User: The target is the HTH-type transcriptional regulator BetI from Bacillus: MQETNERIISAALDLMQKYGFKSVTIKDIALHSGVSEMTVYRHFKTKLGLLEAAVQQFSYIPAFQRVFENDITWNLEKDLTLIAESYLLHMEKNKPLYLIAVQDGGRMTDLFGSLLKHMEELLCYLTDYFRTMQDKNLMKKGDADSQAFAFLSSLYGYFSSGALAGGRFQKVAKDTYIKQITAAFCGGLHV

The starting design is a 64-residue minibinder: SSMFDDFFAAGHALYKAVQIYIGSDLDEAEKFLDDLLKDNPDASDSFKKAINFAKDLVKGKKKQ

Backbone model:
Amino acid sequence: MQETNERIISAALDLMQKYGFKSVTIKDIALHSGVSEMTVYRHFKTKLGLLEAAVQQFSYIPAFQRVFENDITWNLEKDLTLIAESYLLHMEKNKPLYLIAVQDGGRMTDLFGSLLKHMEELLCYLTDYFRTMQDKNLMKKGDADSQAFAFLSSLYGYFSSGALAGGRFQKVAKDTYIKQITAAFCGGLHV
Amino acid sequence: SSMFDDFFAAGHALYKAVQIYIGSDLDEAEKFLDDLLKDNPDASDSFKKAINFAKDLVKGKKKQ
């Protein structure tokens, strides 16, 4: 049952990122995954329901919850490095969903709503981290919401430079980018 | 017009700013961020705050 769900989701993502959401039928997905159309309908009902299930399966929120609960050292440079590494790792795993969403230009408002909710949850975790660092006097006082937004969006910018246009715009290695953005934030925010 | 759009726009802009920052041309990075604010007067509060924060980081680095 769960293996079947994973096969169907994988097939759908493969087809949709190649041909677009609109062009791919349940029949195409069934053929590609090696199941009947009835099996796909039984598990997901609709193509959009299938994508919603994919969003939940590839959610990076549980992984980030574990990072913030178990791996934070209260050293700004080490923590931001770990957070950046975890974010970019999980965005790469989510790349097919990201590409499907951008191809459709936002027409799938429920899909975008789900992706937006996950981004907002991650921003909340990061904002709370910055607030806690400020409360501990390990970081300059400031607007934690803006700090979190800037840090996370800069990492998204790196991911998108590699994901779009065949990676043509990505001119920097991942580890170099992480080191530089973390150093910039630490230089501006340390006490 | 959504927070999603703001996040994507800020990400693209900040990626470019970091490329200039990696090149150690802090005056160029500051100018890029200044021009970005000037060219987008109707941008959201979140976008403007993020760009201004990045500008403050560049300014702080120049003083070191």

How does it sit on the target?

Expert: All structures and binding outcomes here are computed estimates, and none has been measured. Binder helix 1 lays Met3, Phe4, Phe7 and Phe8 on a largely hydrophobic target patch including Leu116, Met119, Phe149 and Tyr156. It continues through Leu14, Tyr15 and Val18 toward target Tyr177. Binder helix 3 adds Phe53 and Leu57 against target Phe185, and a salt bridge from Lys49 to target Asp143.

User: What does V18I/L57R do to the binder?

Expert: Val18 rests on target Tyr177, and Leu57 on Phe185 and Gly188. The variant comes out far behind in the prediction, with no reliable placement on the target. Arginine probably suits that nonpolar surface poorly, though the pair alone cannot assign blame.

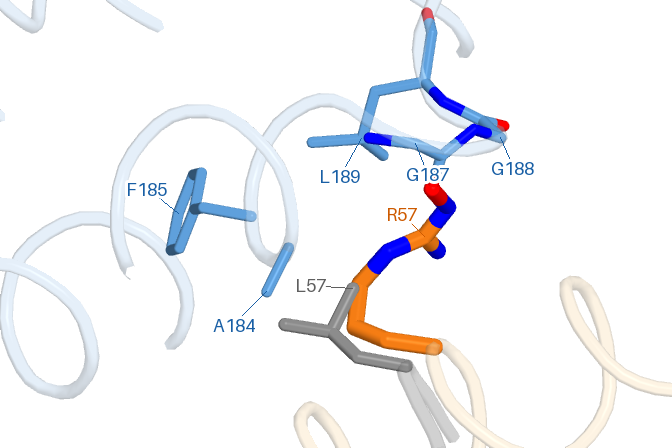
L57R near target Phe185 and Gly188, with the old side chain gray, the new one orange and target residues blue. In every panel, a dashed line is a polar contact in that particular model; the text goes by what most predictions agree on, which may be fewer bonds.

User: And L57S alone?

Expert: This swaps the same leucine over target Phe185 and Gly188, and the modelled interface deteriorates. Ser57 touches target Ala184 instead, and binder Lys49 picks up Ser146. A small polar side chain likely leaves the hydrophobic patch uncovered.

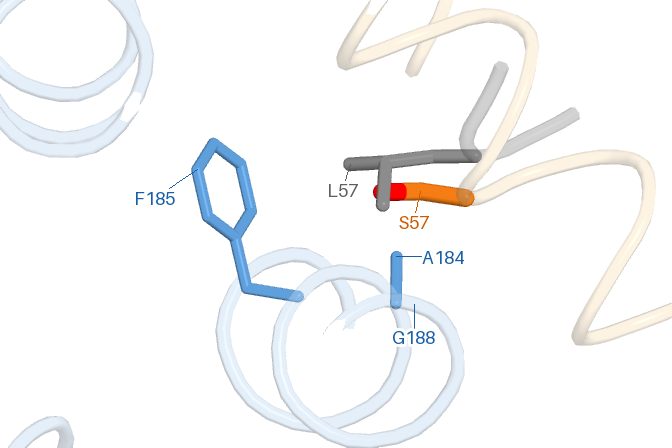
L57S beside target Ala184, Phe185 and Gly188.

User: What about Y15L?

Expert: Tyr15 lies against target Gly157, Tyr158, Ser161 and Tyr177, and hydrogen-bonds to the backbone of Phe169 and Lys171. The variant underperforms in silico. Leucine keeps most of the packing but loses Ser161 and the hydrogen bonds. Binder Gln19 takes over those bonds, apparently without making up for the tyrosine.

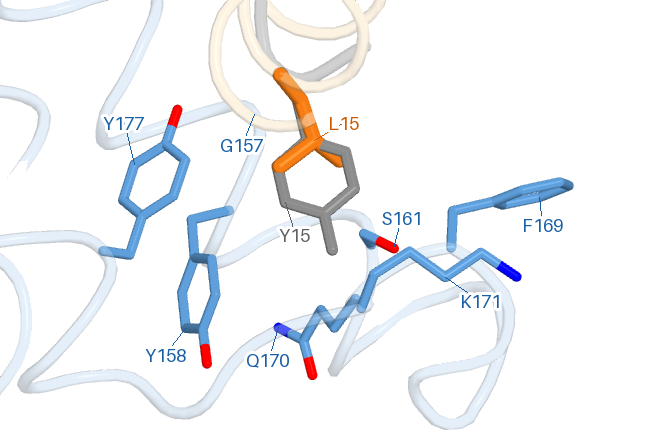
Y15L among target Gly157, Tyr158, Ser161 and Tyr177.

User: How does L14V/K49S fare?

Expert: Leu14 contacts target Ala150 and Ser154, while Lys49 pairs with Asp143. The combination is predicted to be strongly deleterious, and its binding mode is uncertain. Shorter hydrophobic reach, the missing charge, or both could be responsible.

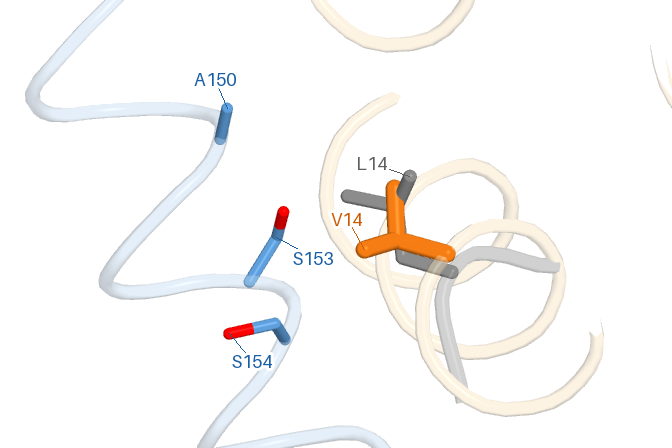
L14V beside target Ala150, Ser153 and Ser154.

User: And Y15W/L57N?

Expert: These replace the tyrosine bonded to the target loop and the leucine over target Phe185. The modelled interface deteriorates sharply, leaving no dependable pose. Tryptophan may fit the tyrosine's site badly, and asparagine may be too polar for the leucine's.

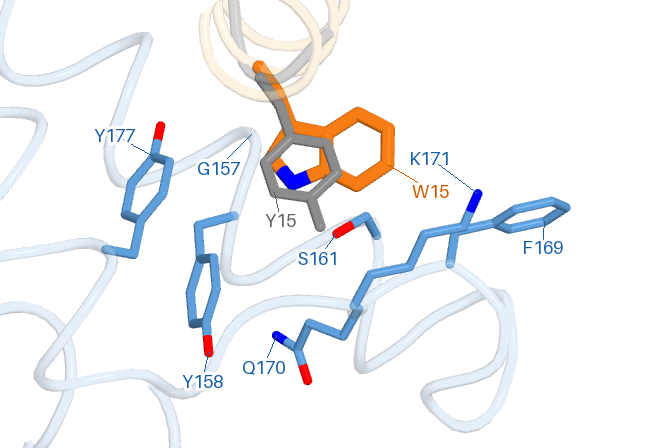
Y15W near target Tyr158, Phe169 and Lys171.

User: What happens with F7I/F53L?

Expert: Phe7 nestles among target Met119, Phe149, Leu152, Ser153 and Tyr156, while Phe53 meets Gln147, Ala150, Phe185 and Leu189. The variant comes out behind in the prediction. Ile7 loses target Leu152 and Ser153, and Leu53 loses Ala150 and Leu189. The smaller side chains seem to underfill these sites, although their separate costs are unknown.

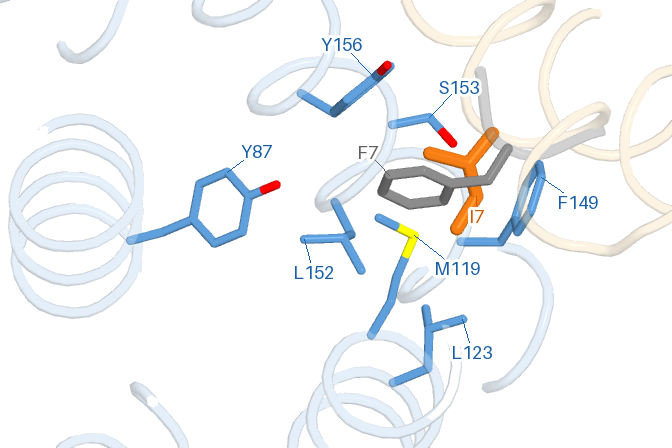
F7I among target Met119, Phe149, Leu152, Ser153 and Tyr156.

User: What about G11A?

Expert: Gly11 only grazes target Ser153, Tyr156 and Gly157. The swap is predicted to be neutral and is not kept. Alanine settles against target Ser153 and Tyr156, and binder Tyr15 gains a hydrogen bond to Ser161. There appears to be room for a methyl group, but little reward.

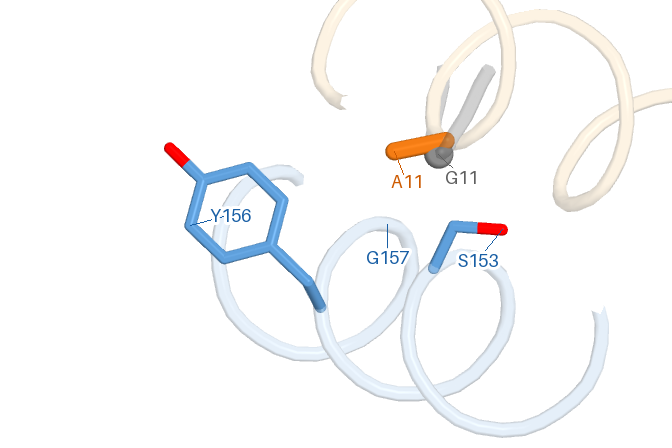
G11A facing target Ser153, Tyr156 and Gly157.

User: And Y15I?

Expert: This removes the ring beside target Tyr158 and Tyr177, along with its bonds to the loop. It is expected to reduce affinity greatly, and no trustworthy pose emerges. Leucine also lacks the ring and hydroxyl yet costs less, so isoleucine's branching near the backbone may add a problem of fit or helix stability.

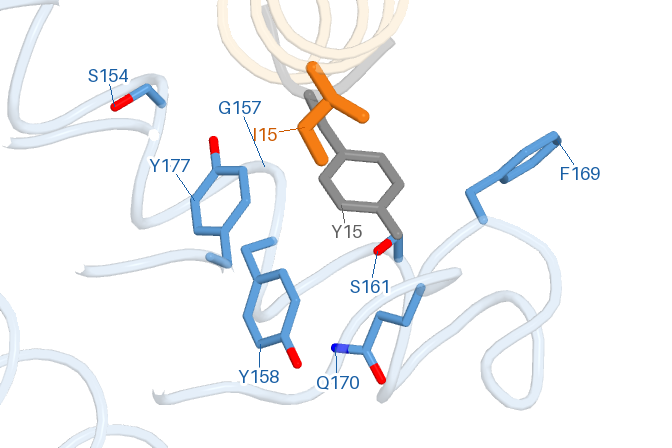
Y15I near target Gly157, Tyr158 and Tyr177.

User: How about Y15S/S46D?

Expert: Tyr15 reaches the target loop at Phe169, and Ser46 touches target Phe149. The variant underperforms badly in silico and cannot be placed with confidence. Serine is probably too short to stand in for tyrosine, and aspartate may be repelled by target Asp145.

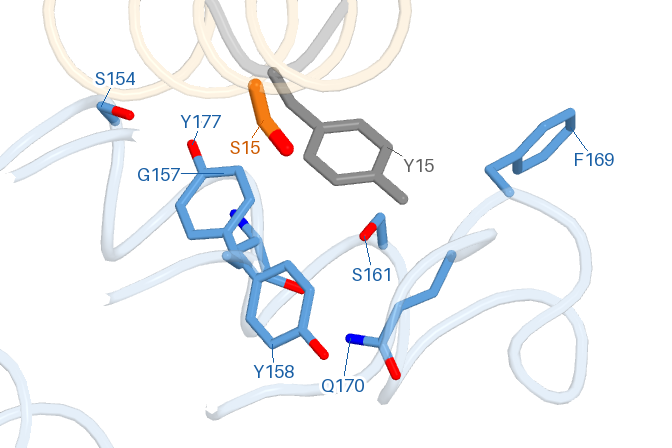
Y15S near target Tyr158, Ser161 and Phe169.

User: What does V18I/Y21M do?

Expert: Val18 contacts target Tyr177, and Tyr21 covers Ala184. The prediction is about level, so the starting design remains the running best. Ile18 adds target Ile181, while Met21 hardly reaches Ala184 and binder Ala50 loses Ala150. Gains and losses may cancel. Isoleucine's tolerance here suggests that arginine is the main trouble in V18I/L57R.

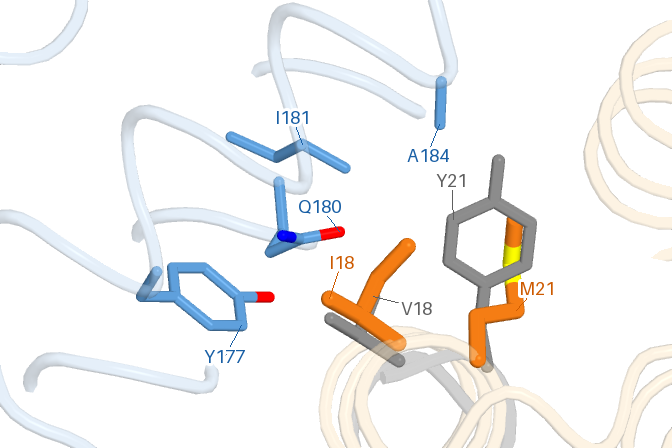
V18I/Y21M beside target Tyr177, Ile181 and Ala184.

User: And S46L?

Expert: Ser46, on helix 3, touches only target Phe149. The variant comes out far ahead in the prediction and becomes the running best. Leucine spans target Asp145, Ser146 and Phe149, likely burying more of the aromatic ring and its neighbouring helix surface than serine can.

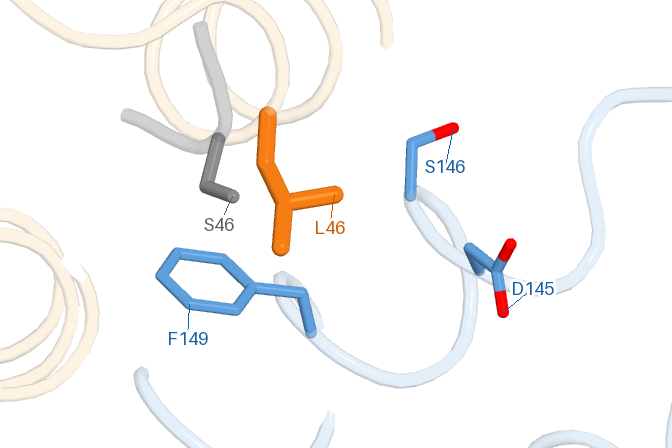
S46L against target Asp145, Ser146 and Phe149.

User: What about Y15Q/K49E on that background?

Expert: Tyr15 holds the target loop and adjacent helices, and Lys49 bridges to target Asp143. The modelled interface deteriorates severely. Gln15 retains only target Gly157. Glu49 hydrogen-bonds to target Ser146 but puts a negative charge near Asp143. Lost packing and repulsion plausibly both contribute.

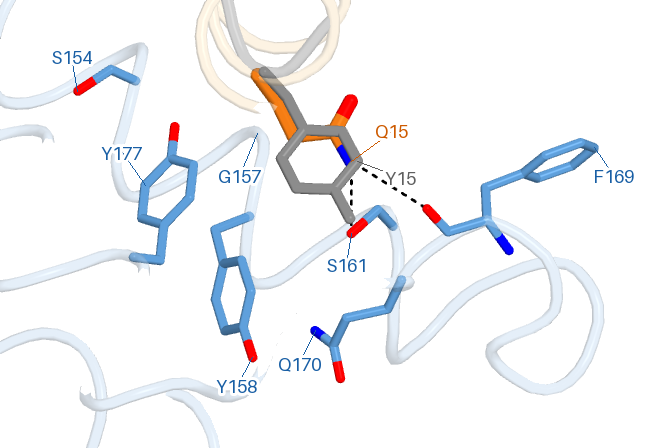
Y15Q near target Gly157, Tyr158 and Tyr177.

User: How does Q19L fare?

Expert: Gln19 just brushes the target loop at Phe169, Lys171 and Val172. The swap is expected to enhance affinity and joins S46L in the running best. Leucine lies against target Lys171 and Val172, while binder Ile22 gives up Val172. A nonpolar side chain probably better matches the valine and the lysine's hydrocarbon stem.

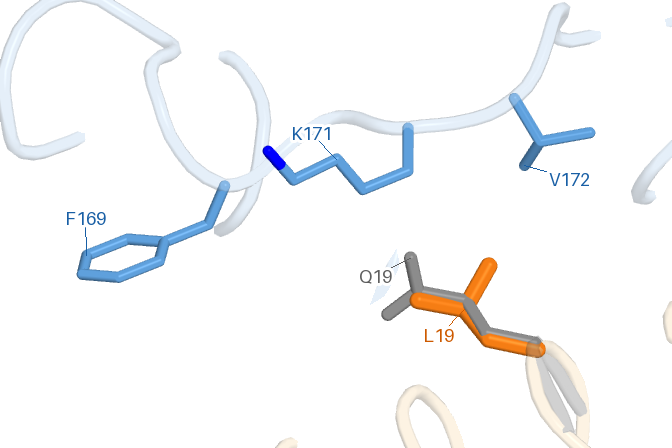
Q19L beside target Phe169, Lys171 and Val172.

User: And M3F/F4P?

Expert: In the running best, Met3 touches target Glu120, and Phe4 touches Phe112 and Leu116. The pair is predicted to be neutral and is left out. Phe3 adds target Leu123 and Phe149, whereas Pro4 keeps only Leu116. One may offset the other, and proline is often tolerated near a helix's start.

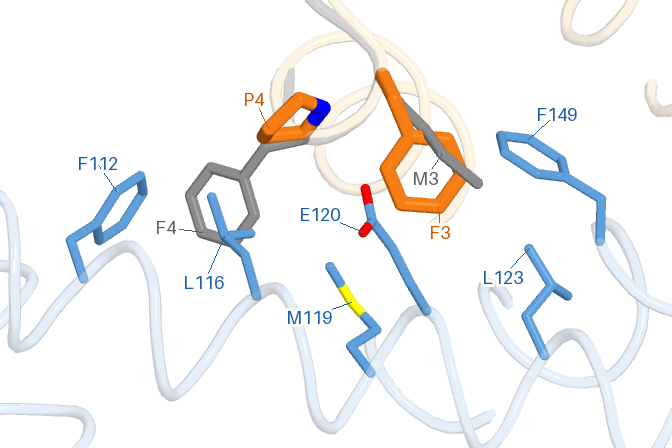
M3F/F4P near target Phe112, Leu116, Leu123 and Phe149.

User: What happens with V18A/A50S?

Expert: Val18 sits on target Tyr177, and Ala50 on Phe149 and Ala150. The variant outperforms the running best in silico, and both swaps carry forward. Ala18 contacts target Tyr177 and Ile181, while Ser50 keeps Ala150 and hydrogen-bonds to the backbone of Ser146. The new bond or a closer fit around alanine could explain the gain, but neither swap is tested alone.

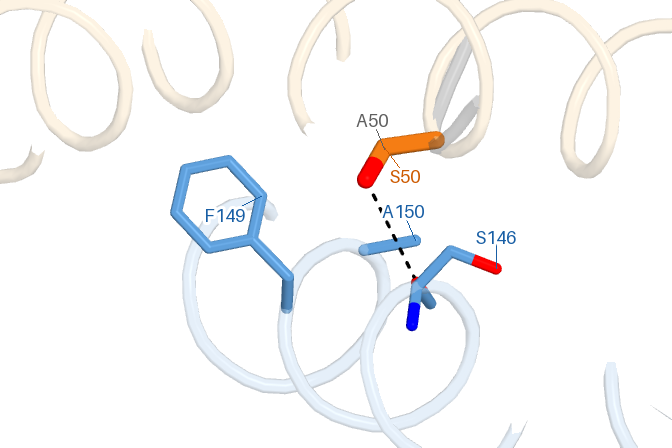
A50S beside target Ser146, Phe149 and Ala150.

User: What about A18P?

Expert: Ala18 lies against target Tyr177 and Ile181. The swap is predicted to be highly deleterious. Proline makes no lasting target contact, and neighbouring Leu19 loses target Lys171. Lacking a backbone amide hydrogen, proline likely distorts the helix this far from its start.

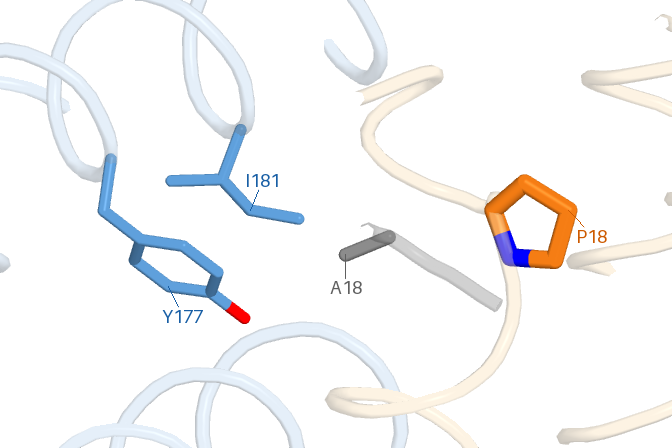
A18P beside target Tyr177 and Ile181.

User: Which design is best overall?

Expert: The one carrying V18A/Q19L/S46L/A50S, which comes out far ahead of the start and has a confidently predicted interface: SSMFDDFFAAGHALYKAALIYIGSDLDEAEKFLDDLLKDNPDASDLFKKSINFAKDLVKGKKKQ

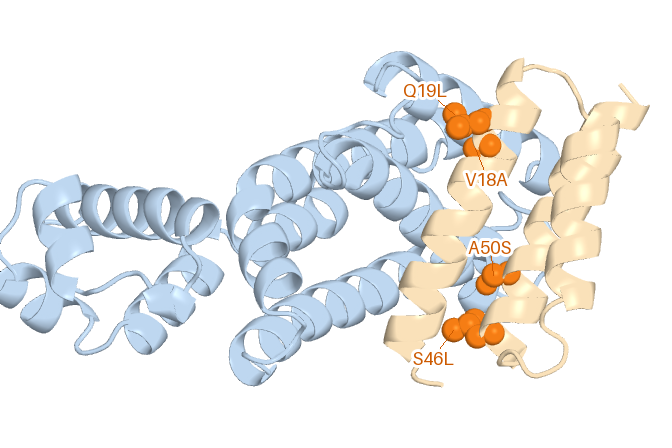
The final complex, with the target pale blue, the binder pale orange and the side chains changed by V18A/Q19L/S46L/A50S as orange spheres.

User: So what does this target want from a binder?

Expert: The predictions favor a broad hydrophobic face with a few well-placed polar groups. Binder position 15 wants tyrosine, whose ring packs while the residue hydrogen-bonds to the target loop; every variant replacing it falls behind. Leucine is favored at binder position 46 over target Phe149, at 19 against the loop, and at 57 over target Phe185.

Paired swaps give less direct support for binder Phe7, Phe53 and Leu14, for a positive Lys49 opposite target Asp143, and for small Ala18 together with hydrogen-bonding Ser50. Binder positions 3, 4, 11 and 21 appear more forgiving.

The predictions argue against polar or charged side chains at binder position 57, negative charge near target Asp143 or Asp145, shrinking the main hydrophobic anchors, and proline well inside helix 1.